Student: The target is a bacterial transposase IS116/IS110/IS902 C-terminal domain-containing protein.

Target sequence: MLAASIESIKSLQSQLKKLDQSIARVLDGIPNTLQSVPGIGPVLAAGILSEIGDIHRFKDQASLAKYAGLTWSKHQSGKFEADARKMIRSGNRYLRYYLIEAANSVQRNLPEYRAYYQQKYREVNKHQHKRALALTARKLVRMVDALLRNNQLYTPERPVKHT

Starting minibinder sequence: MSEEELLELLRELLRAAREAKEAGNGGGFSSVATRFRILERLVERNGSNNPEFAEIFEEFKSL

In silico complex, binder last:
């Protein structure tokens, strides 16, 4: 019984891996630059693109963040854990999920995002991970908007040299 | 991509969702549903009038 259950789980994982390759091929026909970001793979890129559609329907990155439900009021930032459920249920829950999952992956791959996540994690003593991820996802929205709006590939930040 | 390729991919996801549900694999079902939703949105943004898409979307919803 347990061995059959494990085999069933492994079979589905194998199916999903093959399906993800097919999803990636579908995306090859759609111009996007999101996969150039370390930590954003084909599934997350597809999810973000599918819910955004045309980036130009959003006035700016703040409008995109609001659509994803990644915005906070004064009360919400001061009482984050009390308002977290309300915030999660506003906006496009699918886009929010993809952005939070992307933020978790990106913070593991990009030093700037890792430092931001760690800073936000340490700012509070409750709900540290969930809060830090949501804030990191909000930061990621700025990059996603810039990459899509300007049709840009991600470029690692370079040290500024004074001359 | 062709509509035929998208339809076949959606049918594969539907079969995988049924298997996950029958096995009691909630995490697996959610993973399949995520991919199904992605393709569903891409089809909707393409603006296809092919009724087979609507049929597959309703079938998935009934799971």
């Amino acid at each position: 019984m347990l061995a059959a259950s494990i085999e069933s789980i492994k079979s589905l994982q194998s199916q999903l891996k093959k399906l993800d390759q097919s999803i990636a091929r579908v995306l090859d026909g759609i111009p996007n630059t999101l996969q150039s970001v370390p930590g954003i793979g084909p599934v997350l890129a597809a999810g973000i693109l599918s819910e955004i559609g045309d980036i130009h329907r959003f006035k700016d990155q703040a409008s995109l963040a609001k659509y994803a439900g990644l915005t906070w009021s004064k009360h919400q930032s001061g009482k984050f854990e009390a308002d977290a459920r309300k915030m999660i249920r506003s906006g496009n829950r699918y886009l929010r999920y993809y952005l939070i999952e992307a933020a978790n992956s990106v913070q593991r791959n990009l030093p700037e995002y890792r430092a931001y996540y760690q800073q936000k994690y340490r700012e509070v003593n409750k709900h540290q991970h969930k809060r830090a991820l949501a804030l990191t996802a909000r930061k990621l929205v700025r990059m996603v908007d810039a990459l899509l709006r300007n049709n840009q590939l991600y470029t690692p930040e370079r040290p500024v040299k004074h001359t | 991509m062709s509509e035929e390729e998208l339809l076949e991919l959606l049918r594969e996801l539907l079969r995988a969702a049924r298997e996950a549900k029958e096995a009691g694999n909630g995490g697996g079902f959610s993973s399949v549903a995520t991919r199904f939703r992605i393709l569903e949105r891409l089809v909707e943004r393409n603006g296809s009038n092919n009724p087979e898409f609507a049929e597959i979307f309703e079938e998935f919803k009934s799971l």

All structures and binding outcomes here are computed predictions rather than laboratory measurements.

How does the binder fare with Val32Ile + Arg35Asp + Leu42Asn?

Tutor: It ranks far lower, so the starting design remains the parent sequence. In the parent, Val32 grazes target Leu12 and Leu16, Leu42 meets target Ser50, and Arg35 lies against target Leu16, Ile23 and Val43 while forming a salt bridge with Asp20. The variant cannot be placed reliably on the target. An aspartate facing Asp20 could be repelled, but any of the mutations may contribute.

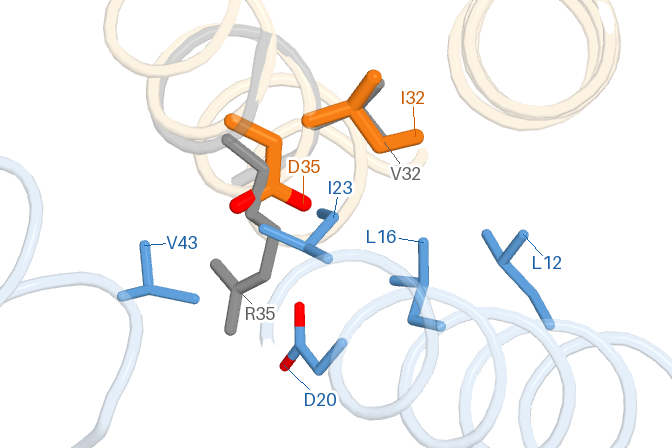
Arg35Asp and Val32Ile near target Leu12, Leu16, Asp20 and Ile23, with old side chains gray, new ones orange and target residues blue. Each close-up shows one of several predicted models, with close polar atoms joined by dashes; a bond that most other predictions lack is treated as absent in the text.

Student: What about Ala16Leu + Gly28Leu + Leu42Gln?

Tutor: Predicted affinity is higher, and this becomes the parent sequence. Binder Ala16 and Gly28 hardly reach the target, whereas the new Leu16 rests against target Gln15 and Leu16, and Leu28 against target Leu12. Position 42 shifts from target Ser50 to Val26. Binder Asn25 and Val32 gain contact with target Ile9 and Leu16, respectively, while Glu19 trades its hydrogen bond to target Gln15 for contact with Leu12. Covering the target's leucines probably helps, though no single mutation can take the credit.

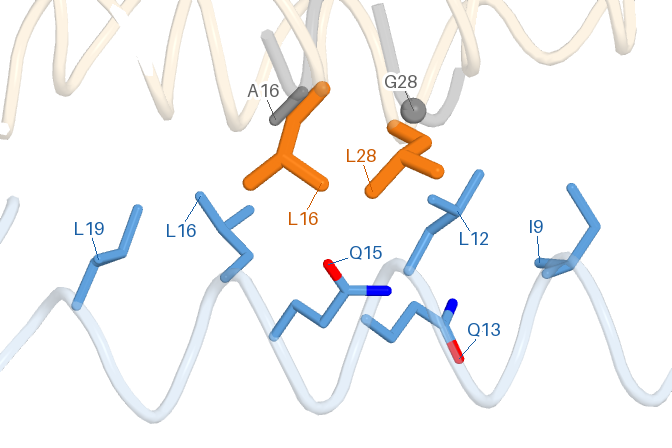
Ala16Leu and Gly28Leu beside target Leu12, Gln15 and Leu16.

Student: What does Leu13Phe do?

Tutor: The variant ranks far lower. Phenylalanine touches target Leu19 and Ile23 just as leucine does, but binder Asn25 loses target Ile9 and Val32 loses target Leu16. The bulkier ring may wedge the helices apart, loosening the fit farther along.

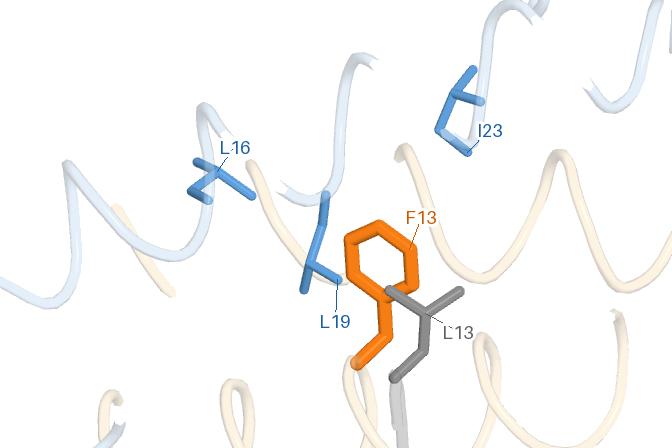
Leu13Phe with target Leu16, Leu19 and Ile23.

Student: And Glu19Pro + Arg37Leu + Arg41Ser?

Tutor: Predicted affinity is lower. Both arginines form salt bridges with target Glu51 in the parent sequence. Leu37 instead lies against target Tyr94 and Tyr97, and Ser41 hydrogen-bonds to Glu51 and touches Tyr94. A new salt bridge from binder Glu40 to target Arg93 does not rescue the variant. Losing the positive charges around Glu51 is a plausible cause, but Pro19, though still touching target Leu12, could also strain its helix.

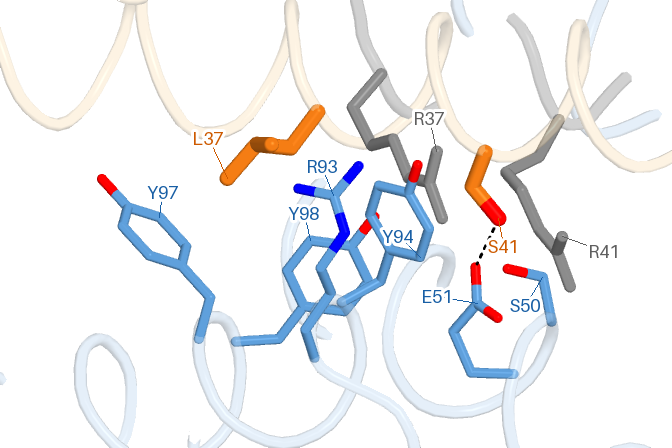
Arg37Leu and Arg41Ser near target Glu51, Tyr94 and Tyr97.

Student: How does Ile38Leu compare with the parent sequence?

Tutor: It ranks lower. Ile38, in the binder's second helix, sits over target Ala46 and Gly47. Leucine keeps Gly47 but exchanges Ala46 for target Leu27 and Tyr98. Binder Arg41 loses its hydrogen bond to the backbone of target Ser50, and Gln42 leaves target Val26. The two side chains are the same size, so isoleucine's branching close to the backbone may better suit this surface of small residues.

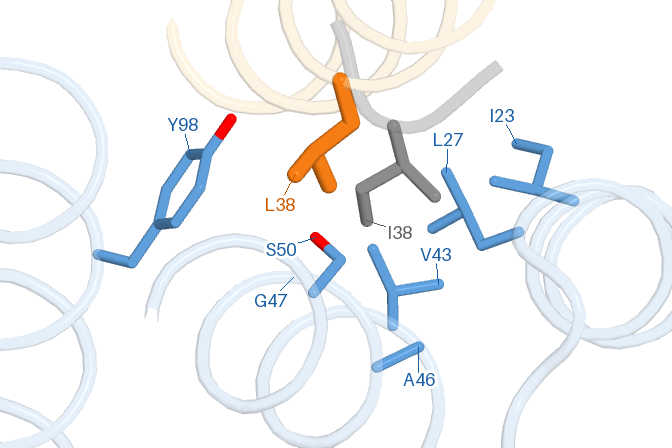
Ile38Leu among target Leu27, Ala46, Gly47 and Tyr98.

Student: What happens with Leu9Phe + Glu19Asp + Asn25Leu?

Tutor: Predicted affinity is much lower. Binder position 9 keeps target Ser22 and adds Leu19, while positions 19 and 25 still touch target Leu12 and Ile9, respectively. These contacts do not explain the drop. Crowding by phenylalanine or aspartate's weak helix preference might contribute.

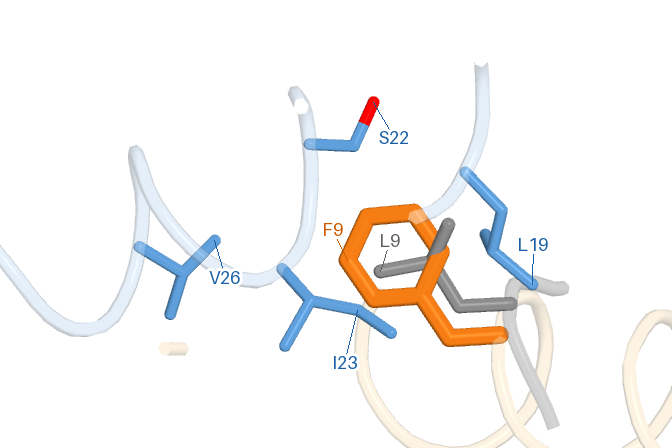
Leu9Phe beside target Leu19, Ser22, Ile23 and Val26.

Student: What about Gly27Glu + Ile38Leu + Arg45Lys?

Tutor: This combination ranks lower. Binder position 27 has no lasting target contact either way. Leu38 again leaves target Ala46, now touching Val43, Gly47 and Tyr98. Where Arg45 rests against target Ser50, Lys45 hydrogen-bonds to that residue's backbone and forms a salt bridge with target Glu51. However, binder Arg37 loses its own bridge to Glu51, and Arg41 its bond to Ser50. Since Ile38Leu ranks lower alone, the lysine need not be responsible.

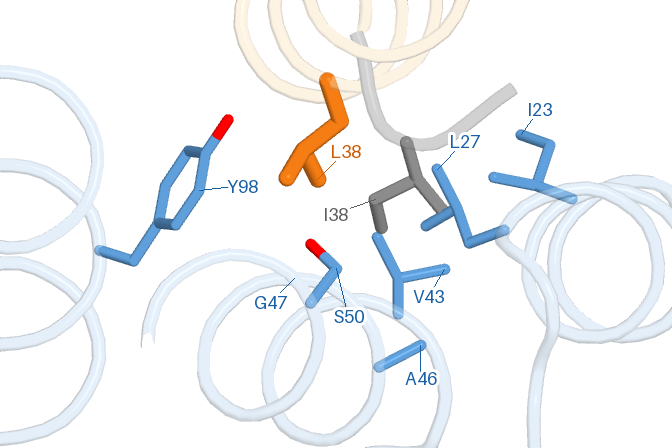
Ile38Leu with target Val43, Ala46, Gly47 and Tyr98.

Student: And Arg45His alone?

Tutor: Its predicted affinity is lower. Arg45 reaches target Ser50, whereas histidine makes no consistent contact, and binder Asn25 also loses target Ile9. The shorter, mostly uncharged side chain seems unable to span the gap.

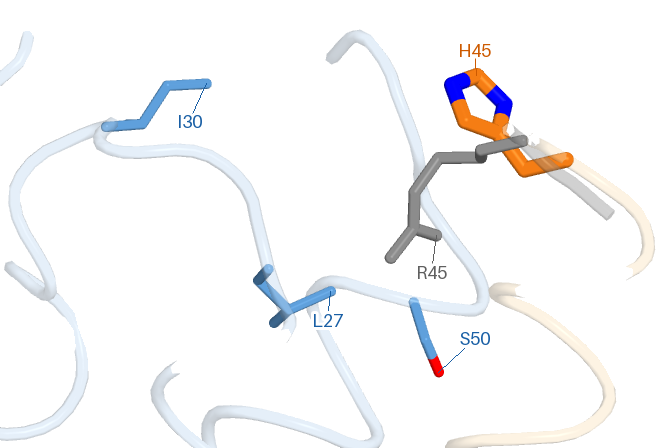
Arg45His near target Leu27, Ile30 and Ser50.

Student: How does Thr34Ala fare?

Tutor: It ranks higher and is carried forward into the parent sequence. Thr34 leans against target Tyr98. Alanine contacts both target Tyr97 and Tyr98, and its backbone hydrogen-bonds to Tyr98. Binder Ser31 gains a hydrogen bond to Tyr97, and Ile38 reaches Tyr98 while leaving target Ala46, so that alanine contact appears dispensable. A smaller side chain probably lets the helix settle closer to the tyrosines, and alanine also favors helices more than threonine does.

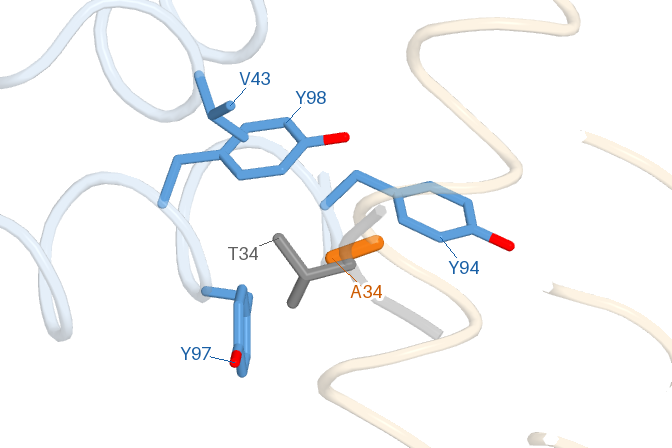
Thr34Ala beside target Tyr94, Tyr97 and Tyr98.

Student: What does Arg45Ile do on that parent?

Tutor: Predicted affinity is lower. Arg45 here only brushes target Leu27, Ile30 and Ser50, and isoleucine has no lasting contact, although binder Arg41 gains a hydrogen bond to the Ser50 backbone. The contacts explain little, but arginine's reach or charge may matter at this edge.

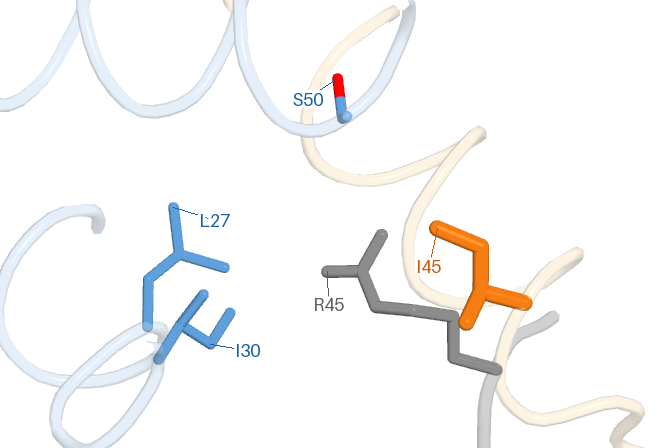
Arg45Ile near target Leu27, Ile30 and Ser50.

Student: And Leu13Met + Glu19Phe + Arg37Leu?

Tutor: That variant ranks far lower, and no dependable bound arrangement emerges. In the parent sequence, Leu13 touches target Leu19, Glu19 touches target Leu12, and Arg37 pairs with target Glu51 while lying against Tyr94. Leucine cannot make that salt bridge, but this loss cannot be separated from the changes in the first helix.

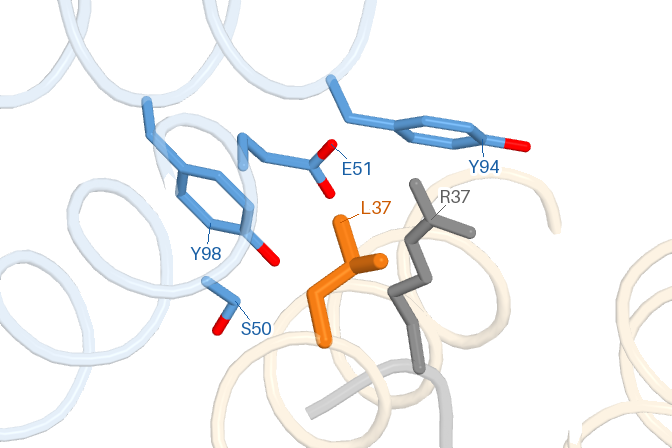
Arg37Leu with target Ser50, Glu51, Tyr94 and Tyr98.

Student: What is the outcome for Ser30Leu?

Tutor: Predicted affinity is higher, making this the new parent sequence. Serine only skims target Tyr97, while leucine nestles against both Tyr94 and Tyr97. Binder Ser31 adds side-by-side contact with Tyr97, Arg35 gains a hydrogen bond to it, and Arg37 now also lies along target Glu51. The likely benefit is a nonpolar side chain covering aromatic surface that serine leaves exposed.

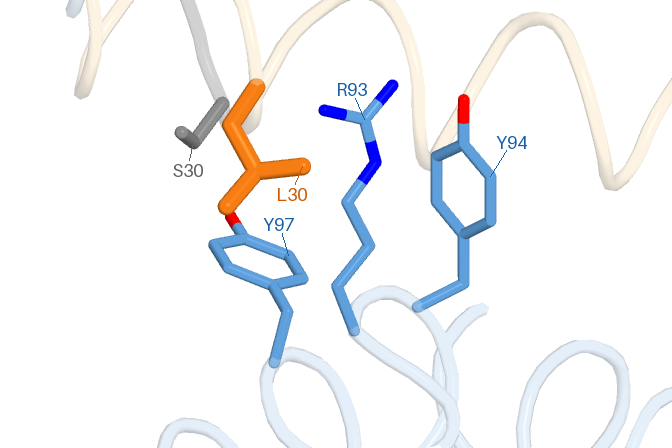
Ser30Leu beside target Arg93, Tyr94 and Tyr97.

Student: How does Ile38Leu behave in this background?

Tutor: It ranks lower here too. Isoleucine contacts target Val43, Gly47 and Tyr98, whereas leucine contacts Leu27, Ala46 and Gly47. Binder Arg41 gains hydrogen bonding to target Ser50, but Ser31 loses its bond to target Tyr97, and Arg45 its bond to the backbone of target Asp28. Leucine's shape appears to disturb neighboring polar contacts in each background.

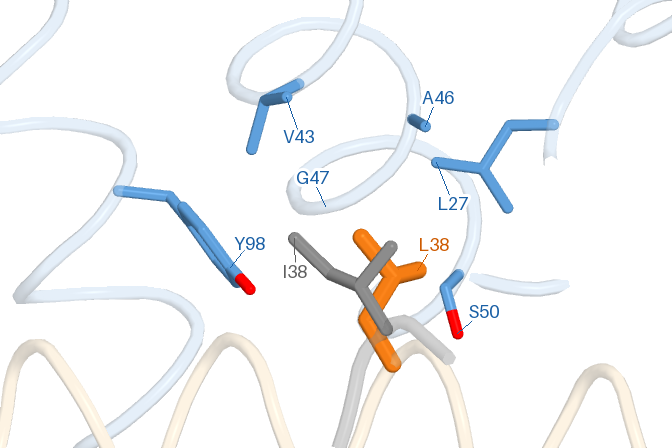
Ile38Leu among target Leu27, Val43, Ala46, Gly47 and Tyr98.

Student: What about Glu58Arg?

Tutor: The ranking is about the same, and the parent sequence stays. Position 58 is on the binder's third helix, where neither side chain engages the target, which may be why reversing its charge matters little. Binder Arg45 gains a hydrogen bond to target Ser50 without evident benefit.

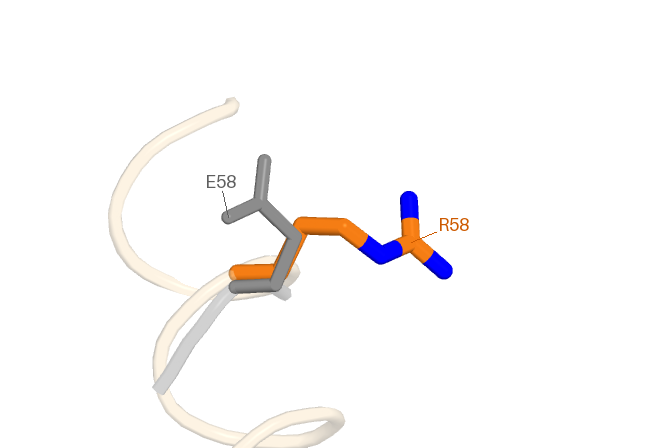
Glu58Arg, with no target residue near enough to draw.

Student: And Glu12Arg?

Tutor: Predicted affinity is essentially unchanged, so the mutation is not kept. Both side chains lie against target Leu19, presumably through their hydrocarbon stems, regardless of charge. Binder Arg15 loses its hydrogen bond to target Gln15 at no apparent cost.

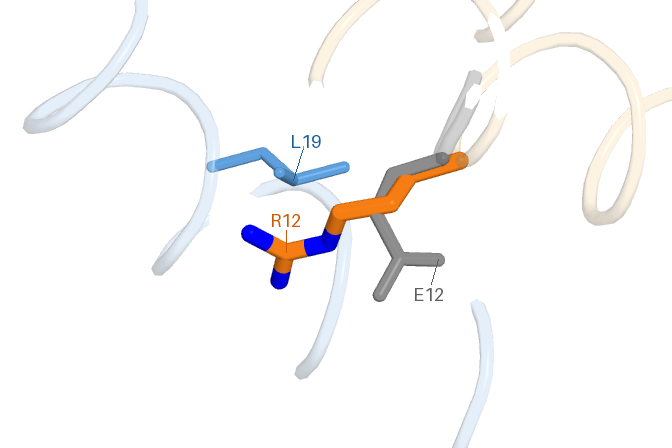
Glu12Arg beside target Leu19.

Student: What does Glu5Asp do?

Tutor: It ranks about level with the parent sequence, which is retained. Either acidic side chain only grazes target Val26, so shortening it probably changes little. Binder Arg45 loses its hydrogen bond to the backbone of target Asp28, suggesting that this bond alone is not decisive.

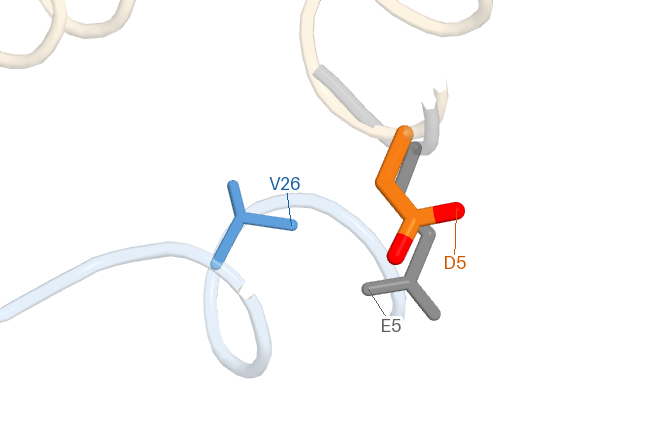
Glu5Asp near target Val26.

Student: Which design ranks highest overall?

Tutor: The one carrying Ala16Leu + Gly28Leu + Ser30Leu + Thr34Ala + Leu42Gln. Its predicted affinity is far higher than the starting design's, and its interface is modelled with confidence.

Final sequence: MSEEELLELLRELLRLAREAKEAGNGGLFLSVAARFRILERQVERNGSNNPEFAEIFEEFKSL

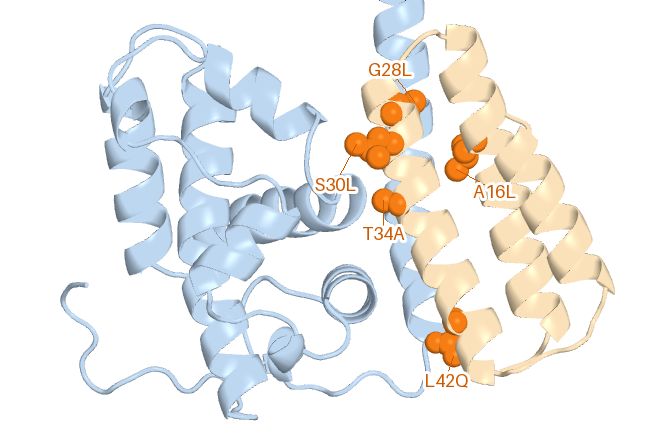
The whole final complex, with the target pale blue, the binder pale orange and side chains that differ from the start as orange spheres.

Student: What does this target want from a binder?

Tutor: The predictions favor two helices that cover its nonpolar patches and pair with the acidic residues beside them. Binder leucines at 6, 9, 13, 16 and 28 follow the target helix from Leu12 to Val26, although Leu16 and Leu28 are supported only together with Gln42, which ends up hydrogen-bonded to the backbone of target Asp28. At target Tyr94, Tyr97 and Tyr98, the favored fit is leucine at binder position 30 and a small alanine at 34, with isoleucine at 38 over target Val43 and Gly47.

They also favor keeping binder Arg35 opposite target Asp20, and Arg37 and Arg41 opposite target Glu51, though that evidence comes from combined mutations. Arginine is preferred to histidine or isoleucine at binder position 45. The clearest other things to avoid are phenylalanine at 13 and leucine at 38, while the mutations tried at 5, 12 and 58 leave predicted affinity about where it is.